Client: The target is a ZP domain-containing protein from Parastrongyloides trichosuri, possibly just one domain of it: MFCIFLLLLSSWIEITYARGANSHMIKRVQCHPKFTVAFKAYFTCNGDPFSPDRLDIYQKPAFSVFGKGICRPNVPYTKGSFVNLKYTGEAPSSNYILYLKTTGTCNGKKEVKYNEFDDDDVGCNGRAKKTHDFGIIAFK

The starting binder is a nanobody: QLQLVESGGGLVQAGGSMRLSCAASRNIIDLELGWHRQAPGKQRELVAKIFPKRTDYADSVKGRFTISRDNTKNTVYLQMNSLKVEDTAVYYCAAFDDFEDSAYWGQGTQVTVSS

Computed backbone of the complex, before any changes:
């Protein structure tokens, strides 16, 4: 009876506050002076494996501010179609949102992709809370 | 160079709805897009932004306004519901290209909410 009631309340509350239903909820990283993320991704060009030109961590202010984010350039990685990485970098003094910025050249066209980390991926003490799986980042 | 052209502004009764559109002269898929407004005698303020899929809103418009983008039409929208007299302003479409480190602004469209 307790488990059934909790499941119903949990399901109702989770539906109401589910990540998908509340994806516009403020995602904020407050790590300072450093943050750590871990992630994996697989890169394709028109469905074929390829290595991107570069990876960067990109930081946008979490407040209602329009304009330039902070780029943490040249995430070190072994070139290839798959990455599984940990990165520790400097954080801004304000709340921010983290993106993986992937620059790739596919069929002679340079493109940039931005993939958002979740707030609960980010660690403040030199360890990521979990590894974010971006899955396939597809270029055309 | 990116050109932004707003449309859809005009006069509306309080409690009404209006949709603003902003047509871009090139692909917007990797741009931060936003709407700002400036009321007479006030500073320009950010109303809503989207990048790339995450939306943020000014507290005064949360729950009433919705920003969206159609990358195939190179167009950004602002759906404004439950309009108030306080929403009367010139609304500006804006874009920021982080790759070029460049900001772009439309010329604005007037929105007037009458009681």
């Amino acid at each position: 009876m307790f488990c059934i009631f909790l499941l119903l309340l949990s399901s109702w509350i989770e539906i109401t506050y589910a990540r998908g239903a509340n994806s516009h909820m403020i995602k904020r990283v407050q790590c300072h002076p450093k943050f750590t993320v871990a992630f994996k991704a697989y890169f394709t060009c028109n469905g074929d494996p390829f290595s991107p030109d570069r990876l960067d961590i990109y930081q946008k202010p979490a407040f209602s501010v329009f304009g330039k984010g902070i780029c943490r350039p040249n995430v070190p990685y072994t070139k290839g179609s798959f990455v599984n990485l940990k990165y520790t970098g400097e954080a801004p003094s304000s709340n921010y949102i983290l993106y993986l910025k992937t620059t790739g050249t596919c069929n002679g066209k340079k493109e940039v992709k931005y993939n958002e980390f979740d707030d609960d991926d980010v660690g403040c003490n030199g360890r990521a809370k979990k590894t974010h799986d971006f899955g396939i980042i597809a270029f055309k | 160079q990116l050109q932004l052209v707003e449309s859809g502004g005009g006069l509306v009764q309080a409690g009404g709805s209006m949709r603003l559109s902003c047509a871009a002269s090139r692909n917007i898929i990797d741009l931060e897009l936003g709407w700002h407004r400036q009321a007479p005698g006030k500073q320009r303020e950010l109303v809503a932004k989207i990048f790339p899929k995450r939306t943020d809103y000014a507290d005064s418009v949360k729950g009433r306004f919705t920003i969206s983008r159609d990358n195939t039409k190179n167009t950004v929208y602002l759906q404004m519901n439950s309009l108030k007299v306080e929403d009367t302003a010139v609304y500006y479409c804006a874009a920021f290209d982080d790759f070029e480190d460049s900001a772009y602004w439309g010329q604005g469209t007037q929105v007037t909410v009458s009681s």

Which site are we looking at?

Consultant: A set of target strands carrying Tyr58, Lys60, Tyr99, Lys101, Tyr114 and Glu116, together with a loop from Ala62 to Gly69. Numbering is sequential along each chain, with no antibody scheme. All structures and binding outcomes here are computed predictions, not measurements.

Client: What does F96I do in the binder's CDR3?

Consultant: It comes out behind the start in the prediction. An aromatic ring gives way to a smaller, branched side chain, but neither design is placed reliably on the target, so contacts cannot explain the difference.

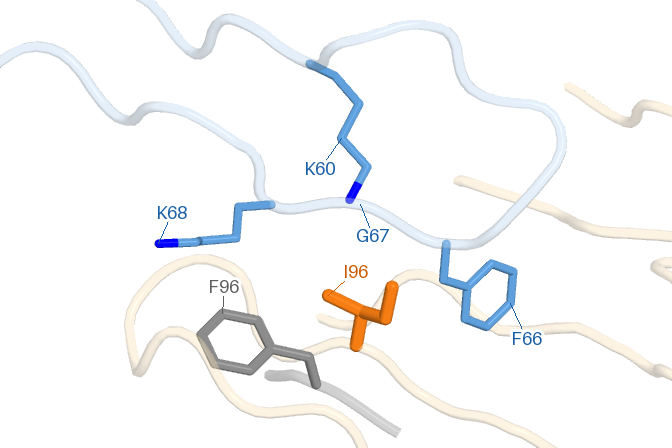
F96I, with the old side chain gray, the new one orange, and target Lys60, Phe66, Gly67 and Lys68 blue. The close-ups each come from a single predicted structure, whose polar contacts are dashed; the discussion ignores those that don't recur across predictions.

Client: And A95Y, next door?

Consultant: Predicted affinity is lower than for the start. Tyrosine adds considerable bulk, though without a trustworthy pose the cause stays open.

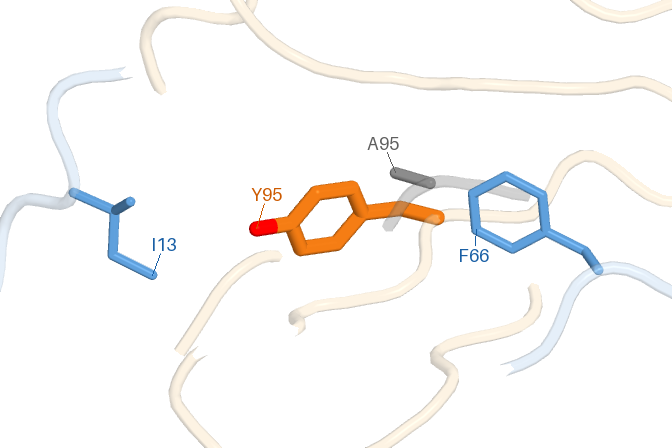
A95Y with target Ile13 and Phe66, the old binder overlaid on the new pose.

Client: What about F99E, also in CDR3?

Consultant: It comes out ahead in the prediction and becomes the current lead. The binder now has a well-defined pose, with its Glu99 forming a salt bridge to target Lys101 and resting against Val112. That charge pairing, which phenylalanine cannot offer, plausibly helps position the loop.

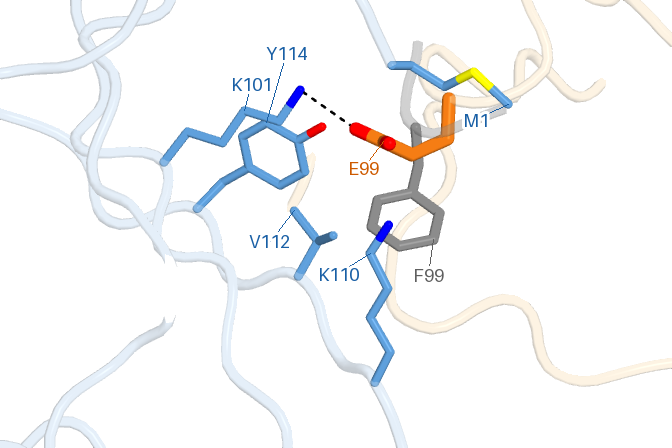
F99E with target Lys101, Val112 and Tyr114.

Client: How does L33D/D98Y fare on that background?

Consultant: It is predicted to bind far more weakly. In the current lead, Leu33 of CDR1 only grazes target Phe66, while Asp98 of CDR3 lies against target Tyr58, hydrogen-bonds to it and pairs with Lys101. The variant has no dependable pose. Losing that acid may hurt, as may putting a charge near Phe66, but this trial cannot separate them.

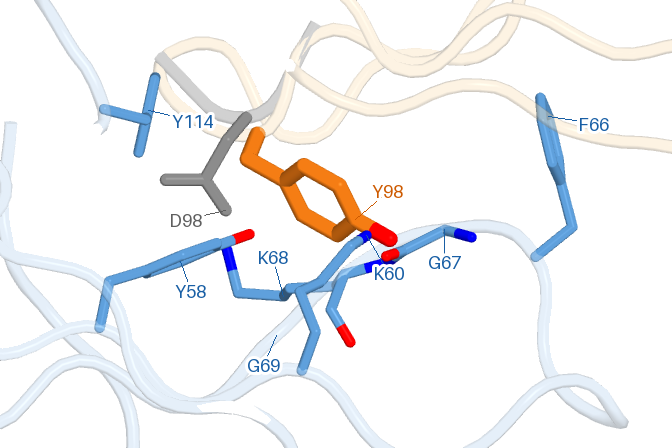
D98Y overlaid on the earlier pose, with target Tyr58, Lys60 and Phe66.

Client: What happens with R54G in CDR2?

Consultant: Predicted affinity is much lower. Binder Arg54 lies against target Ile97 and makes a salt bridge with Glu116, which apparently outweighs sitting near the like charge of target Arg28. Glycine removes the side chain and loosens the backbone, and the binder's placement becomes uncertain.

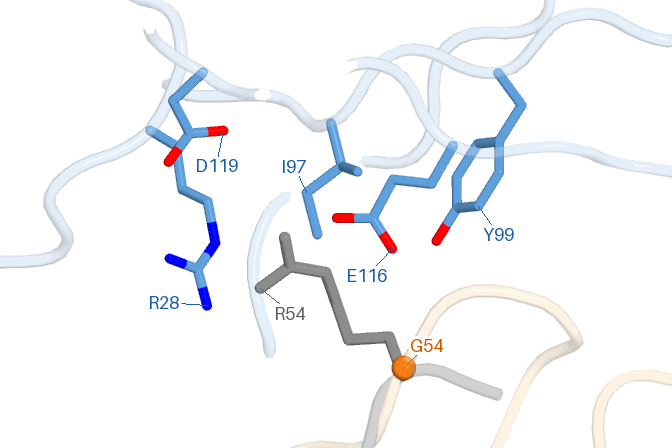
R54G overlaid on the earlier pose, with target Arg28, Ile97 and Glu116.

Client: And E32D in CDR1?

Consultant: It falls far behind the current lead in the prediction. Binder Glu32 pairs with target Lys60, touches Phe66 and hydrogen-bonds to the Gly67 backbone. Aspartate keeps the charge but yields no clear pose here, perhaps because it is one carbon shorter.

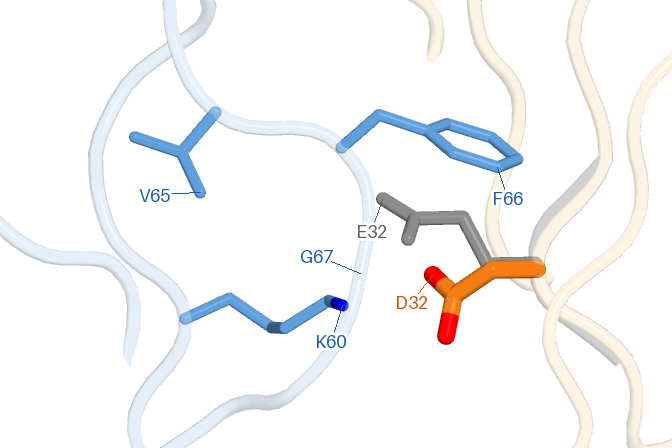
E32D overlaid on the earlier pose, with target Lys60, Phe66 and Gly67.

Client: What about E32N?

Consultant: The prediction puts it behind the current lead. Asparagine can hydrogen-bond, but it has neither glutamate's reach nor a charge for target Lys60, and no reliable pose emerges.

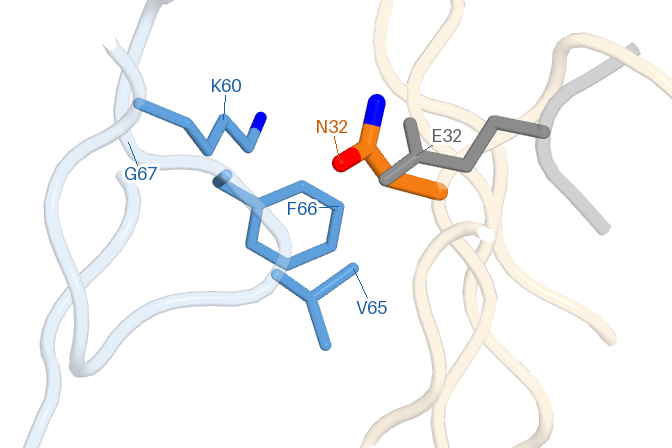
E32N with target Lys60, Val65, Phe66 and Gly67.

Client: What does D56V do in CDR2?

Consultant: This variant is predicted to bind much more weakly. Binder Asp56 forms a salt bridge with target Arg28 and touches Phe63; with valine, the pose is unresolved. The acid may also offset the repulsion between target Arg28 and binder Arg54.

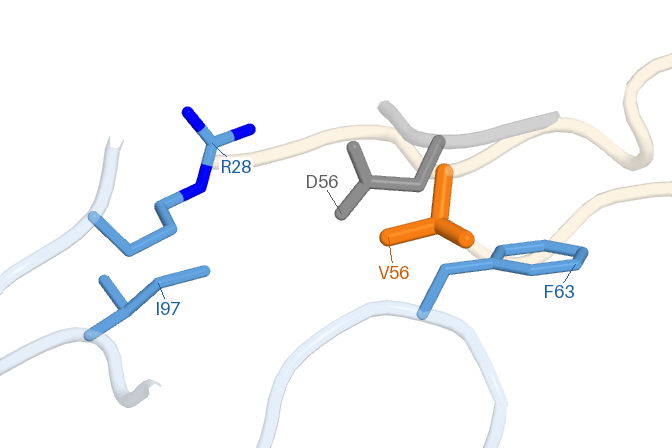
D56V overlaid on the earlier pose, with target Arg28, Phe63 and Ile97.

Client: How does E32V compare?

Consultant: Its predicted affinity is lower than the current lead's. Valine's side chain cannot make glutamate's polar links to target Lys60 and Gly67, and on this background the binder finds no convincing alternative fit.

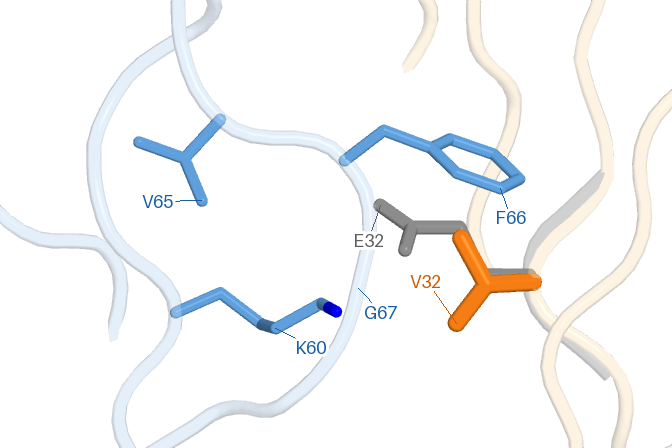
E32V overlaid on the earlier pose, with target Lys60, Val65 and Phe66.

Client: And E32L?

Consultant: It comes out far behind in the prediction. Leucine gives up the same polar links and also leaves the placement in doubt. A larger hydrophobic side chain does not seem to compensate here.

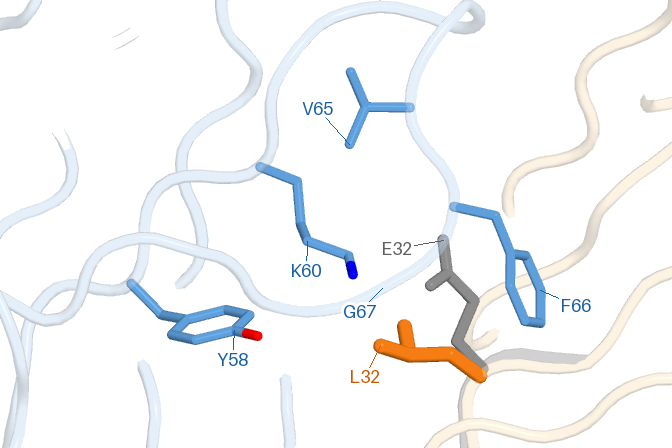
E32L overlaid on the earlier pose, with target Tyr58, Lys60 and Phe66.

Client: What about P52V in CDR2?

Consultant: It is predicted to bind more tightly, so it joins F99E in the current lead. Valine sits against target Tyr99 and Tyr114, as proline does, while a backbone hydrogen bond from binder Phe51 to Tyr99 disappears. Those contacts do not explain the gain, though releasing proline's backbone constraint might.

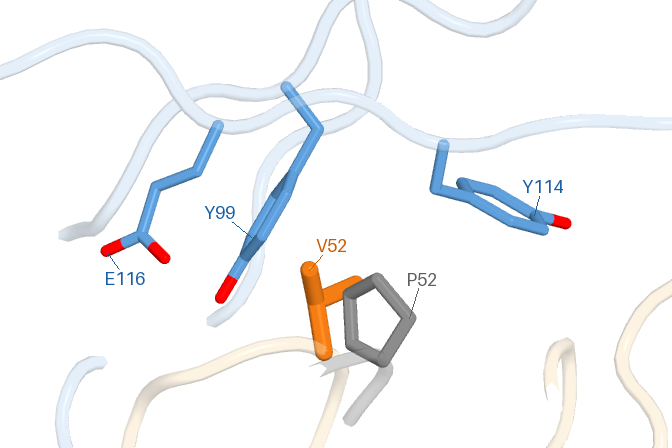
P52V with target Tyr99, Tyr114 and Glu116.

Client: How does E32D/V52T fare from there?

Consultant: Predicted affinity is lower. In a shifted pose, binder Asp32 keeps the salt bridge to target Lys60 but trades Phe66 and Gly67 for Val65. Binder His36, Leu46 and Lys49 also leave Phe66, with His36 moving to Val65 and Lys49 to Ser64. The more polar Thr52 keeps target Tyr114 but loses Tyr99. Either substitution could be responsible.

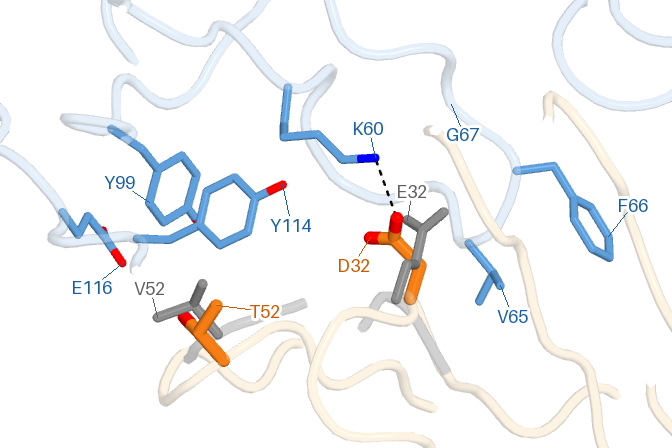
E32D/V52T with target Lys60, Val65, Phe66, Tyr99 and Tyr114.

Client: And D30N in CDR1?

Consultant: The prediction puts it ahead, and it is carried into the current lead. Binder Asn30 stays against target Tyr114 and adds a hydrogen bond to the Val112 backbone. An amide can donate such a bond where a carboxylate cannot, which may explain the gain. Elsewhere, binder Lys49 picks up target Val65, and binder Asp56 loses Phe63.

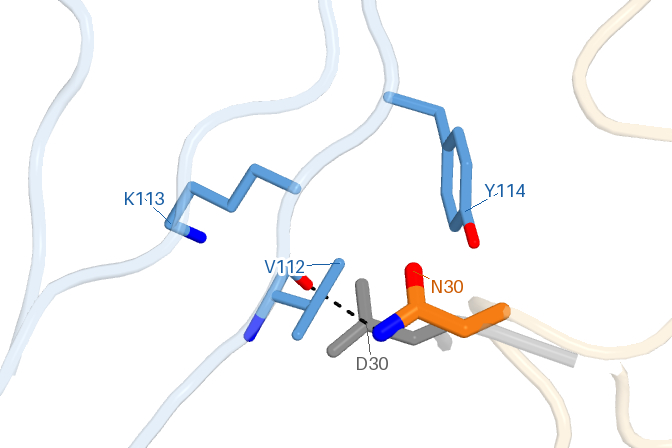
D30N with target Val112, Lys113 and Tyr114.

Client: What does G34L do in the same CDR?

Consultant: It is predicted to bind more weakly. Leucine presses on target Phe66, which glycine hardly reaches, and binder Leu46, Lys49 and Asp56 gain contact with target Phe63. However, binder Glu32 and Lys49 lose Phe66, and Lys49 also loses Val65. The added bulk may displace more useful packing.

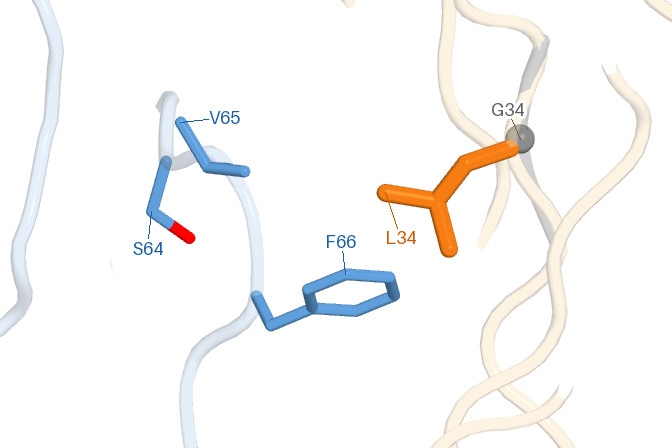
G34L with target Ser64, Val65 and Phe66, the old binder overlaid on the new pose.

Client: What about E32V/F96M?

Consultant: Predicted affinity is higher, making this the current lead. The pose shifts, and binder Val32 rests on target Lys60 and Val65, replacing glutamate's salt bridge, hydrogen bond and Phe66 contact. Binder Met96 lies against target Val65 and Phe66, whereas Phe96 covers Phe66 through Lys68. Binder His36 moves from Phe66 to Val65, and Leu46 gains Phe63. Binder Lys49 leaves Phe66 and switches its hydrogen bond from the backbone of Val65 to that of Pro61.

Flexible methionine may permit a fit that suits valine. But F96M never appears alone, and the earlier E32V trial lacks P52V and D30N, so neither substitution can take the credit.

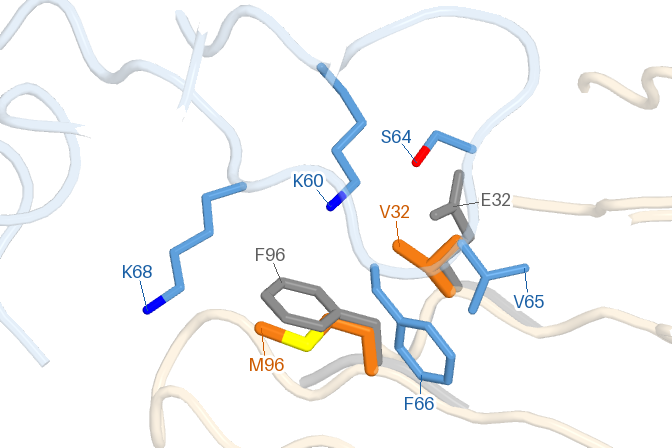
E32V/F96M with target Lys60, Val65 and Phe66, the old binder overlaid on the new pose.

Client: Which design ranks highest overall?

Consultant: D30N/E32V/P52V/F96M/F99E, which comes out far ahead of the start in the prediction and has a confidently modelled interface: QLQLVESGGGLVQAGGSMRLSCAASRNIINLVLGWHRQAPGKQRELVAKIFVKRTDYADSVKGRFTISRDNTKNTVYLQMNSLKVEDTAVYYCAAMDDEEDSAYWGQGTQVTVSS

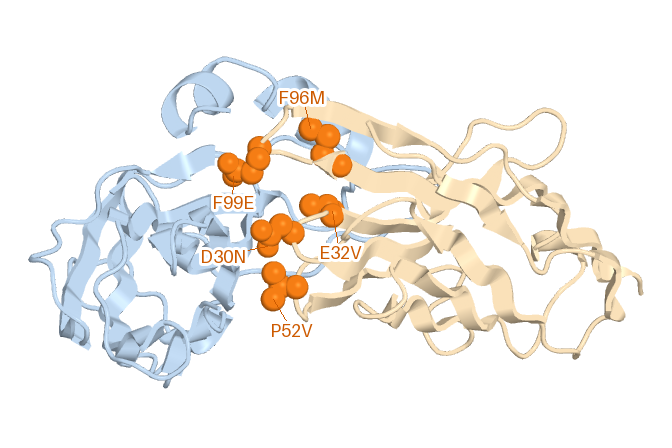
The final complex, with the target pale blue, the binder pale orange and side chains that differ from the start as orange spheres.

Client: So what does this target want from a binder?

Consultant: The predictions favor acids facing its basic residues. In the final model, binder Asp56 pairs with target Arg28, Asp98 with Lys60, Glu99 with Lys101 and Asp101 with Lys68. Binder Arg54 supplies the positive charge for target Glu116 and Asp119.

They also favor nonpolar packing. Binder Phe51 and Val52 cover target Tyr99 and Tyr114, with the amide of binder Asn30 bonding to the nearby backbone. Target Val65 meets binder Val32, His36 and Met96, while target Phe66 meets Ala94, Met96, Ala103 and Trp105. Several of these positions are never varied, so their roles rest on modelled contacts alone.

The predictions disfavor stripping the charge from binder positions 54 or 56, adding bulk at 34, and the pairs L33D/D98Y and E32D/V52T. Position 32 depends on its surroundings: they favor glutamate over every single replacement tried, and valine only in the design that also carries Met96, Asn30 and Val52.